The surface this antibody covers is a mostly helical face of a bacterial DUF3387 domain-containing protein. It mixes small alanines and greasy leucines with a scattering of acidic residues and a few lysines, so a binder meets shallow nonpolar patches edged by charge. The binder is an antibody Fv, with one heavy and one light variable domain. Numbering is sequential along each chain, not an antibody scheme.

Target: MTTQDVIEELIKLAKEMSAAKQHGVDLGLNDNEVAFYDALAANDSAVEAMGKDELKVIAAELVTEVRKSVTIDWNLREGVRAKIKVLVKRILRKHGYPPDLQDEATKTVLAQAELLCAEWADTAAH

Starting design: VH: EVQLVESGPGLVKPSETLSLTCTVSRFSTSHYLWTWIRQPPGKGLEWIGGILFSGIEQYSSWAKSRVTISVDTSKNQFSLKLSSVTAADTAVYYCARVDLRRRRRVRAIDLWGQGTLVTVSS VL: DIQMTQSPSSLSASVGDRVTITCQSIKSDYGLYIGWYQQKPGKAPKLLIYEASNLYSGVPSRFSGSGSGTDFTLTISSLQPEDFATYYCAGVDSALLLVTFGQGTKVEIK

Predicted structure:
């Protein structure tokens, strides 16, 4: 691997980190919170009903509670996924997320949790 | 090397259900969206939907009412069912995978099956 | 659903020409990852460019991608005989698990 190859790889990594951090900075969210926020904010009706600030609060709570629930075993056992699903629905209901949008939002939030757990497992293994 | 192979009937009668299976040589629990894409003769590519290893699924807006995608991790397979087909559903169907990782990975459709033609005809 | 608008729908070019294809999305480029794909008749598409500007492994350096926000470009700096194909842009939204293709650009020999 040449010196130029190393420099090109570092530039690519810096661009990826910079873009992700800028989006989170613009919203006032860390990288994990942004993932959940984007899932919650995907429906314009939810943003209109809740406002960005409340969706940010939900996103932060989701990061905290999902992290606790998957620290034992991120491999998706049926029971663990079911508990996380109930947890997500409870958090959405607690904050008054529009009831007619809760099922779709729960699905996309669970998808983000799966992707983040895979990322966390890859990081820990290395 | 991971490979994707589509299988299923090449001819389906109108109003019936189109059913395809994609066999993956090495099925991973990581960050992939396992997806179906179709291409009608002489036309462009059209994404149908996809599924995560866990069974969480997503569909294009047109597909939500007619399509079911499922995964069988024990058989290294994911499948497509498209109900109530018409001649408009005649297309080459591809299975593919999408890398969804945020860091140091390809964020694209990085692997495609060879495609299988499905004709809807009496 | 994400909307992707690709232009032109077709073009004619000679070997050695510089070819430019554009793709426009409604959604900003954050959270949306643009890739470019090449498809030859009777074959599955293959990935050329990922994340708007990164050359995929094994793809010739005459292919390049650029753009940000909503406007993206694929450039072939010197068209070769094997480059006559149809090209697609596609957007991947990892938060919503959505994928959308542009309508394609057929590059034909003049």
């Amino acid at each position: 691997m040449t010196t130029q190859d190393v420099i090109e790889e570092l530039i690519k990594l810096a661009k990826e980190m910079s873009a992700a951090k800028q989006h989170g900075v613009d919203l006032g969210l860390n990288d994990n919170e942004v993932a959940f926020y984007d899932a919650l904010a995907a429906n314009d009706s939810a943003v209109e009903a809740m406002g960005k600030d409340e969706l940010k609060v939900i996103a932060a709570e989701l990061v905290t509670e999902v992290r606790k629930s998957v620290t034992i075993d991120w491999n998706l056992r049926e029971g663990v996924r079911a508990k996380i699903k109930v947890l997500v629905k409870r958090i959405l209901r607690k904050h008054g997320y529009p009831p007619d949008l809760q099922d779709e939002a729960t699905k996309t939030v669970l998808a983000q949790a799966e992707l983040l757990c895979a990322e966390w497992a890859d990081t820990a293994a290395h | 090397e991971v490979q994707l192979v589509e299988s299923g009937p090449g001819l389906v009668k109108p109003s019936e259900t189109l059913s395809l299976t994609c066999t993956v040589s090495r099925f991973s629990t990581s960050h992939y969206l396992w997806t179906w894409i179709r291409q009608p003769p002489g036309k462009g590519l059209e994404w149908i939907g996809g599924i995560l290893f866990s069974g969480i699924e997503q569909y294009s807006s047109w597909a939500k009412s007619r399509v079911t995608i499922s995964v069988d991790t024990s058989k290294n397979q994911f499948s497509l069912k498209l109900s109530s087909v018409t001649a408009a559903d005649t297309a080459v169907y591809y299975c593919a995978r999408v890398d969804l990782r945020r860091r140091r990975r390809v964020r694209a459709i990085d692997l495609w099956g060879q495609g299988t033609l499905v004709t809807v005809s009496s | 659903d994400i909307q992707m608008t690709q232009s032109p729908s077709s073009l004619s070019a000679s070997v050695g020409d510089r070819v430019t294809i554009t793709c426009q999305s409604i959604k900003s480029d954050y959270g949306l990852y643009i890739g470019w794909y090449q498809q030859k008749p009777g074959k599955a598409p293959k990935l050329l460019i990922y994340e708007a500007s990164n050359l995929y492994s094994g793809v010739p350096s005459r292919f390049s991608g650029s753009g940000s926000g909503t406007d993206f470009t694929l450039t072939i700096s010197s068209l070769q005989p094997e480059d006559f194909a149809t090209y697609y842009c596609a957007g991947v939204d990892s938060a919503l698990l959505l994928v959308t293709f542009g309508q394609g650009t057929k590059v034909e020999i003049k």

Heavy CDR-H2 lay along one helix of the target. Ile56 packed against Lys107, Leu110 and Ala111, Leu52 against Ala111 and Glu114, and Ser54 hydrogen-bonded to Glu114 through both its backbone and its side chain. In CDR-H3, heavy Leu100 met target Leu115, while a row of arginines faced acidic and polar residues. On the light chain, Tyr30 covered Ala20 and His23, the backbones of Ser94 and Ala95 hydrogen-bonded to Gln112, and Leu96 and Leu97 rested on Ala42 and Ala111.

The structures and the binding outcomes here are both computed; they reflect how good each interface is predicted to be, and no experiment stands behind them. Each trial is compared with the current lead, meaning the best design up to that point.

Trial 1 made the replacement Ile56Asn in heavy CDR-H2. It was predicted to impair binding, by a clear margin, and the starting design stayed the current lead. Ile56 had been packing on Lys107, Leu110 and Ala111; Asn56 was not placed reliably enough for its contacts to be read. A likely reason is that a polar amide is a poor substitute for a greasy side chain against Leu110 and Ala111.

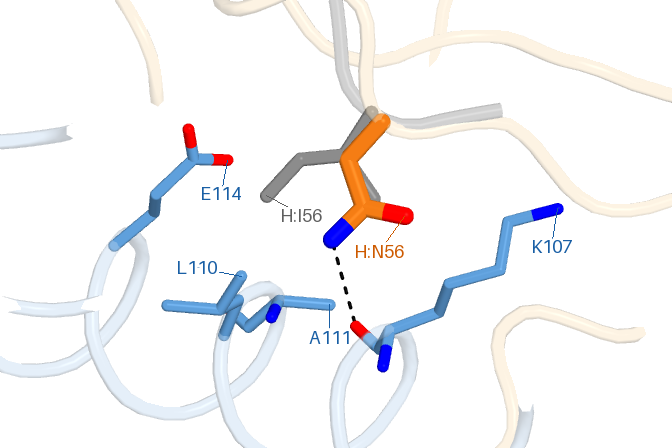
Close-up of heavy Ile56Asn, with the old side chain in gray, the new one in orange, and target residues Lys107, Leu110, Ala111 and Glu114 in blue. Throughout, dashed lines are the polar contacts of just the one model drawn; some don't hold up in repeat predictions, and the text doesn't count them.

Trial 2 paired heavy Ile56Ala with light Tyr50Phe, a framework position beside CDR-L2. Computed binding went down sharply, and neither replacement was kept. Ile56 again gave up its packing on Lys107, Leu110 and Ala111, while Tyr50 had only grazed target Lys12. Neither new side chain had a dependable position. Alanine's small size may explain much of the drop, but the pair alone cannot say which replacement was responsible.

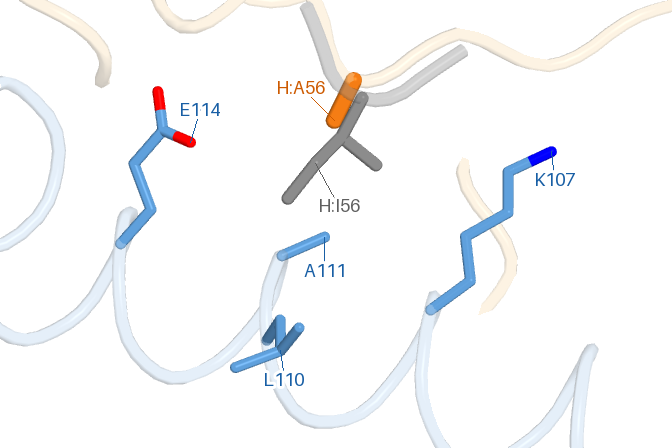
Close-up of heavy Ile56Ala beside target residues Lys107, Leu110, Ala111 and Glu114.

Trial 3 tested heavy Ile56Ala by itself. It was expected to reduce affinity greatly, so the current lead did not change. This shows that the alanine is enough for a large predicted loss without any change at light Tyr50, whose own effect remains unknown. Alanine is nonpolar, like isoleucine, but much smaller, which suggests that the target helix needs bulk here as well as greasiness.

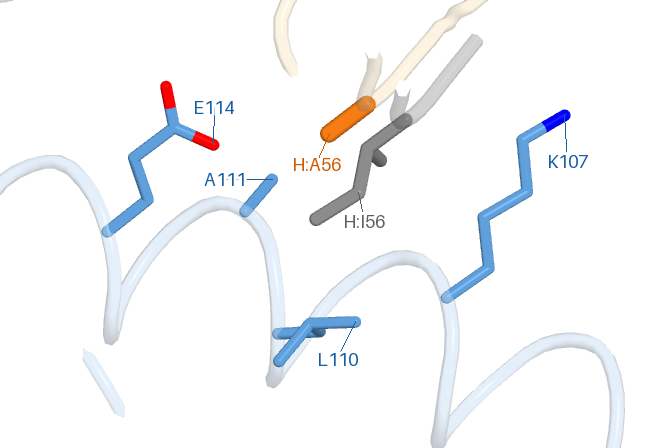
Close-up of heavy Ile56Ala alone, with target residues Lys107, Leu110, Ala111 and Glu114.

Trial 4 put an acid at the same place, heavy Ile56Asp. The modelled interface deteriorated badly, and the replacement was dropped. An aspartate near Lys107 might look attractive on charge grounds, yet no trustworthy contact could be read for it. The probable cause is the loss of nonpolar packing on Leu110 and Ala111, which also fits the asparagine and alanine results.

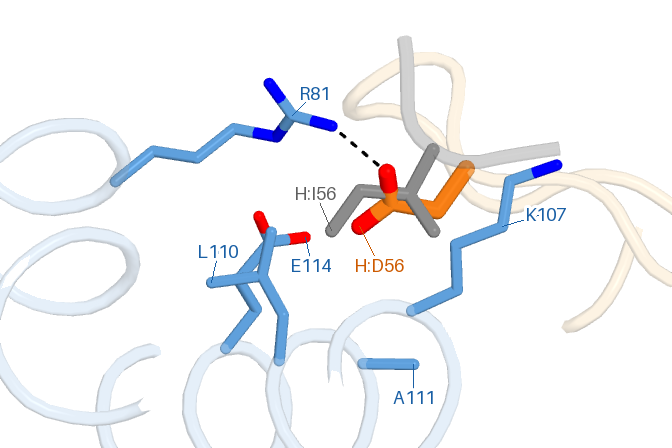
Close-up of heavy Ile56Asp, with target residues Arg81, Lys107, Leu110, Ala111 and Glu114.

Trial 5 moved two residues along CDR-H2 with heavy Ser54Asn. It was predicted to impair binding severely, and serine was retained. Ser54 had hydrogen-bonded to Glu114 through both backbone and side chain, and neither bond could be confirmed for Asn54. Since asparagine can also form hydrogen bonds, its larger size is perhaps the better explanation.

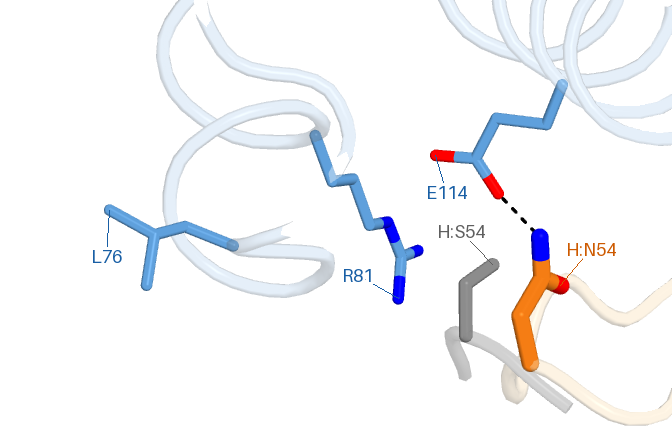
Close-up of heavy Ser54Asn, with target residues Leu76, Arg81 and Glu114.

Trial 6 changed two light-chain residues together: Gly31Pro in CDR-L1 and Ser94Val in CDR-L3. The pair was predicted to improve binding clearly, and both replacements were carried forward. Gly31 had made no lasting contact, whereas Pro31 packed on Ala20 and His23. Val94 kept the backbone hydrogen bond to Gln112 that Ser94 had made.

The antibody also shifted on the target. Heavy Arg102 gained a hydrogen bond to Asn32, packing on Leu116 and a salt bridge with Glu119. In exchange, heavy Arg104 lost its contacts with Leu13 and Glu16, and light Glu51 moved away from the like-charged Glu16. The added nonpolar surface at Pro31 may have helped, but the two replacements were never separated.

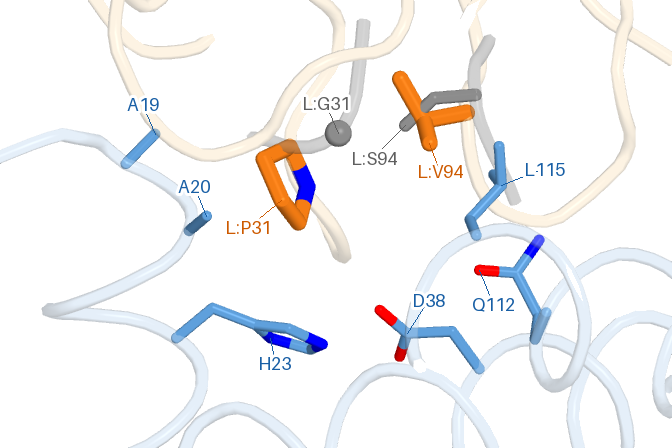
Close-up of light Ser94Val and Gly31Pro, with target residues Ala19, Ala20, His23, Asp38, Gln112 and Leu115.

Trial 7 returned to CDR-H2 with heavy Leu52Pro. Computed binding fell a long way, and Leu52 stayed. The leucine had packed on Ala111 and Glu114; the proline could not be placed with any assurance. Proline's ring restricts the backbone and lacks leucine's flexible reach, so either the loop's shape or the packing may have suffered.

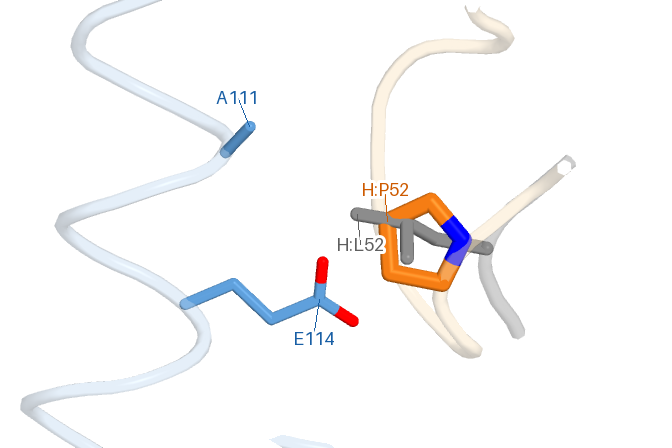
Close-up of heavy Leu52Pro, with target residues Ala111 and Glu114.

Trial 8 introduced two charges, heavy Leu100Arg in CDR-H3 and light Leu97Glu in CDR-L3. Together they were expected to reduce affinity greatly, and neither was kept. Leu100 had rested on Leu115 and light Leu97 on Ala111, both nonpolar partners. Charged side chains are poorly suited to such neighbors, which is a plausible reason for the loss, though the share of each is unknown.

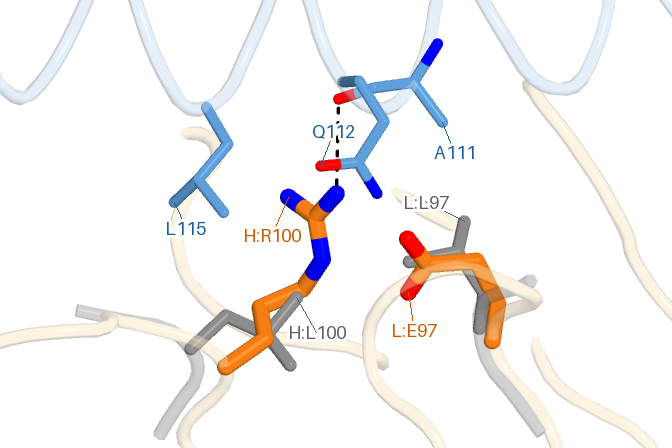
Close-up of heavy Leu100Arg and light Leu97Glu, with target residues Ala111, Gln112 and Leu115.

Trial 9 combined two milder swaps in CDR-H3, heavy Leu100Met and Arg105Lys. Predicted binding was essentially unchanged, and the current lead kept its leucine and arginine. Met100 still packed on Leu115, and residue 105 made no lasting contact before or after. Elsewhere, heavy Phe53 gained packing on Asn75 while heavy His31 lost its contacts with Ala118 and Asp122. Methionine, being flexible and nonpolar, probably does much the same job as leucine here.

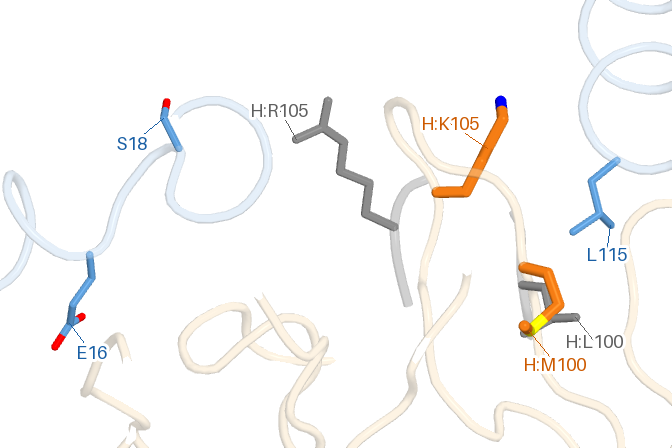
Close-up of heavy Leu100Met and Arg105Lys, with target residues Glu16, Ser18 and Leu115.

Trial 10 shortened an acid in CDR-H2, heavy Glu57Asp. The modelled interface neither improved nor deteriorated appreciably, so glutamate remained. The hydrogen bond to Lys107 comes from the backbone of residue 57 and survived the change, which may be why the side chain's length mattered little. The hydrogen bond between heavy His31 and Asp122 was lost, without a noticeable predicted cost.

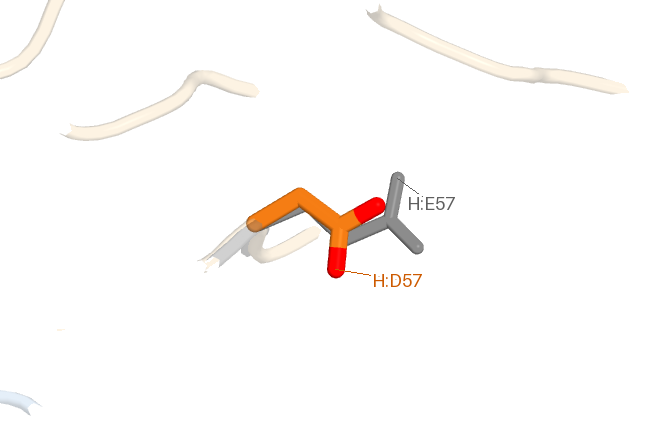
Close-up of heavy Glu57Asp, with no target residue close enough to be drawn.

Trial 11 made three replacements: heavy Gln58Phe in CDR-H2, heavy Arg103Lys in CDR-H3 and light Leu96Ile in CDR-L3. Computed binding went up clearly, and all three joined the current lead. Gln58 had hydrogen-bonded to Lys107; Phe58 instead packed on Lys107 and Ala111. Lys103 formed a hydrogen bond to Thr123, where Arg103 had only skimmed Glu119 and Thr123. Ile96 moved from Ala42 to Thr108, and light Leu97 lost its packing on Ala111.

The broad aromatic ring at heavy 58 may account for part of the gain, but no trial isolated it from the other two.

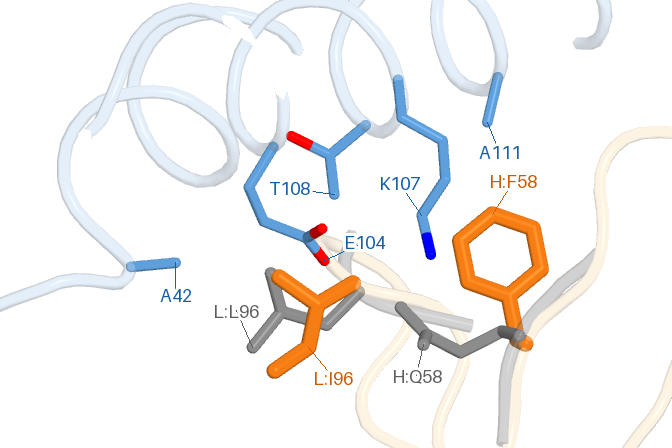
Close-up of heavy Gln58Phe and light Leu96Ile, with target residues Ala42, Glu104, Lys107, Thr108 and Ala111.

Trial 12 joined heavy Leu52Ile in CDR-H2 with heavy Leu100Gly in CDR-H3. The pair was predicted to impair binding severely, and both leucines were kept. Their packing, on Ala111 and Glu114 for Leu52 and on Leu115 for Leu100, could not be recovered with confidence. Glycine has no side chain to set against Leu115, so it is the easier suspect, but the isoleucine was not tested alone.

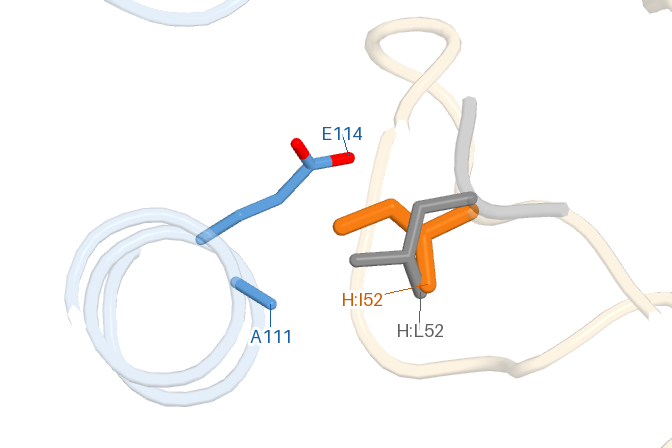
Close-up of heavy Leu52Ile, with target residues Ala111 and Glu114.

Trial 13 altered CDR-H1 with heavy His31Gln. Affinity was expected to stay about the same, and histidine was retained. His31 had packed on Ala118 and hydrogen-bonded to Asp122. Gln31 lost that bond but packed on both Leu115 and Ala118, an exchange that may have roughly balanced out.

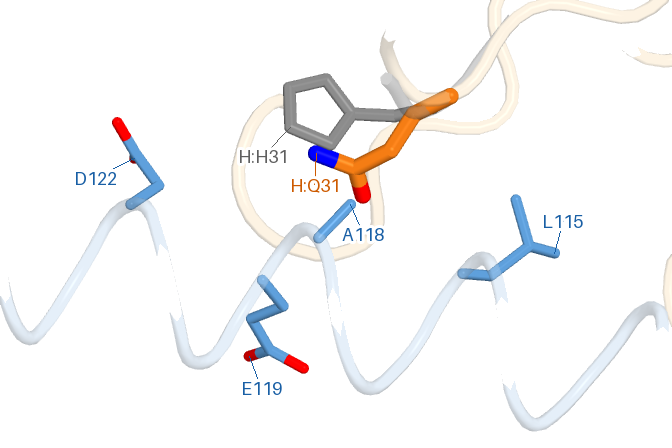
Close-up of heavy His31Gln, with target residues Leu115, Ala118, Glu119 and Asp122.

Trial 14 replaced an aromatic residue in CDR-L1, light Tyr30Ile. No meaningful change in binding was predicted, and the tyrosine stayed. Tyr30 had packed on His23, while Ile30 packed on Asp38. Both are sizeable side chains with nonpolar surface, so this edge of the interface seems able to accept either.

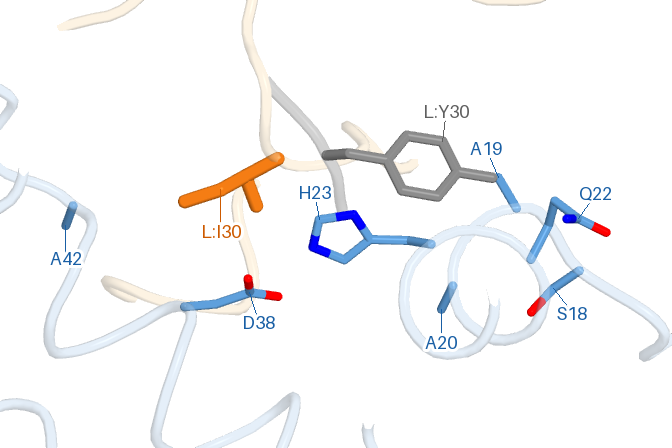
Close-up of light Tyr30Ile, with target residues Ser18, Ala19, Ala20, Gln22, His23, Asp38 and Ala42.

Trial 15 brought three replacements: heavy Arg105Ser, light Pro31Glu and light Leu97Tyr. The modelled interface deteriorated greatly, and none was kept. Several contacts were actually gained. Ser105 made a backbone hydrogen bond to Lys12, Tyr97 packed on Ala111 and Gln112 and hydrogen-bonded to Gln112, heavy Arg102 packed on Leu115, and light Asn54 hydrogen-bonded to Lys15.

Against these, heavy His31 lost Ala118 and Asp122, and heavy Leu52 lost Glu114. Glu31 still packed on His23 but now sat near the like-charged Asp38. That repulsion may have contributed, though the contacts do not settle which replacement did the damage.

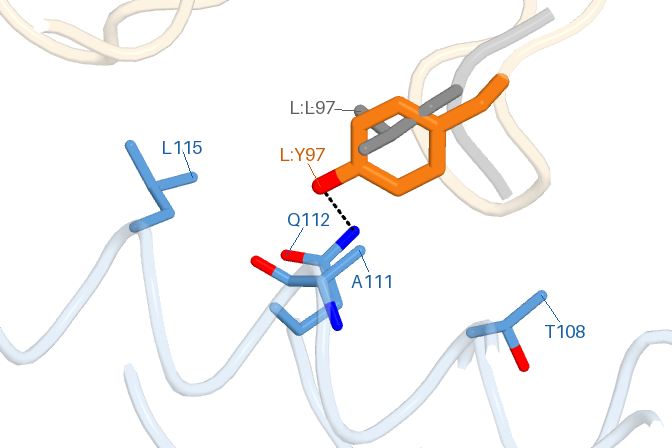
Close-up of light Leu97Tyr, with target residues Thr108, Ala111, Gln112 and Leu115.

Trial 16 tried heavy Glu57Asp again, now alongside Phe58. Predicted binding again held level, and glutamate stayed in the current lead. The backbone hydrogen bond to Lys107 persisted, and Asp57 added a salt bridge with the same lysine. The extra charge pairing brought no visible predicted benefit, and the contacts do not show why.

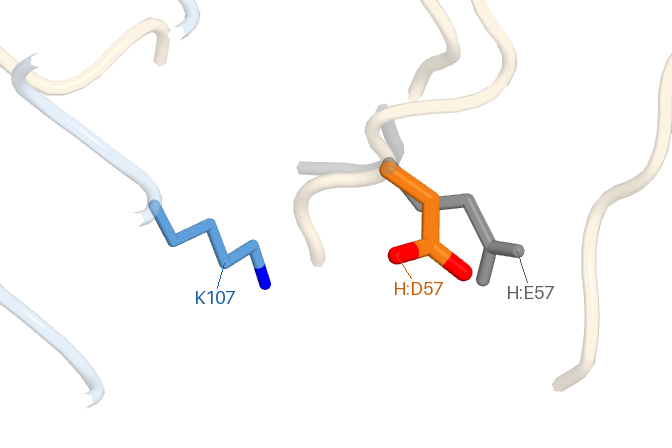
Close-up of heavy Glu57Asp, with target residue Lys107.

Trial 17 changed CDR-L3 with light Ala95Pro. It was predicted to improve binding clearly, and the proline was carried forward. Pro95 kept both of Ala95's contacts, the packing on Asp38 and the backbone hydrogen bond to Gln112. Light Pro31 meanwhile gained packing on Ala19 and Ala20. A stiffer loop is one possible reason, since proline limits backbone movement.

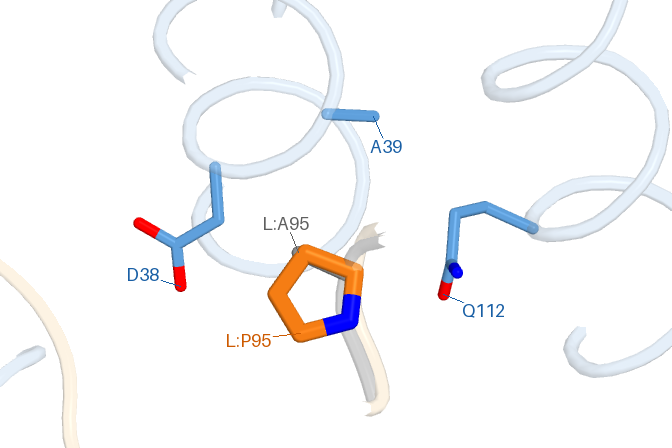
Close-up of light Ala95Pro, with target residues Asp38, Ala39 and Gln112.

The design from trial 17 is the overall best. It carries heavy Gln58Phe and Arg103Lys with light Gly31Pro, Ser94Val, Ala95Pro and Leu96Ile, and its predicted binding is far better than the starting design's. Confidence in its modelled interface is only moderate.

Final design: VH: EVQLVESGPGLVKPSETLSLTCTVSRFSTSHYLWTWIRQPPGKGLEWIGGILFSGIEFYSSWAKSRVTISVDTSKNQFSLKLSSVTAADTAVYYCARVDLRRKRRVRAIDLWGQGTLVTVSS VL: DIQMTQSPSSLSASVGDRVTITCQSIKSDYPLYIGWYQQKPGKAPKLLIYEASNLYSGVPSRFSGSGSGTDFTLTISSLQPEDFATYYCAGVDVPILLVTFGQGTKVEIK

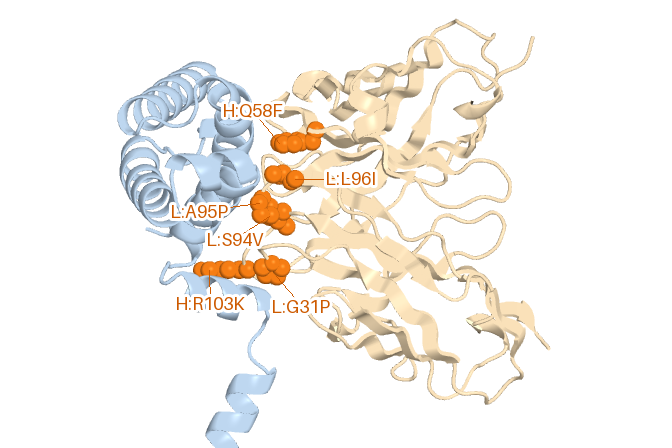
The whole final complex, with the target in pale blue, the binder in pale orange, and the side chains that differ from the start shown as orange spheres.

What the predictions favor for this target is a greasy, well-filled CDR-H2 against the helix around Lys107, Leu110, Ala111 and Glu114. Heavy 56 is the clearest case: keep isoleucine, and avoid asparagine, aspartate or alanine, because polarity, charge and lost bulk were all predicted to hurt. Heavy 54 favors serine by Glu114, with asparagine a poor replacement. At heavy 52, leucine is the safe choice and proline is disfavored; isoleucine is unresolved. Phenylalanine at heavy 58 looks promising over Lys107 and Ala111, though its gain came in company. At heavy 57, glutamate and aspartate were predicted to serve equally well.

In CDR-H3, heavy 100 calls for a flexible nonpolar side chain facing Leu115. Leucine or methionine appears suitable, while arginine and glycine both appeared in pairs that fared badly. Heavy Arg102 is worth keeping for its modelled contacts with Asn32, Leu116 and Glu119, although it was never varied. Heavy 31 seems tolerant, accepting histidine or glutamine near Ala118.

On the light chain, proline at 95 is favored, and the backbone hydrogen bonds of residues 94 and 95 to Gln112 are worth preserving. Proline at 31 suits the patch of Ala19, Ala20 and His23, with some doubt because it arrived with Val94. An acid there is a risk near Asp38, though that too was tested only in combination. Position 30 can be tyrosine or isoleucine. At 97, leucine is the cautious choice, since glutamate and tyrosine appeared only in combinations predicted to bind much worse.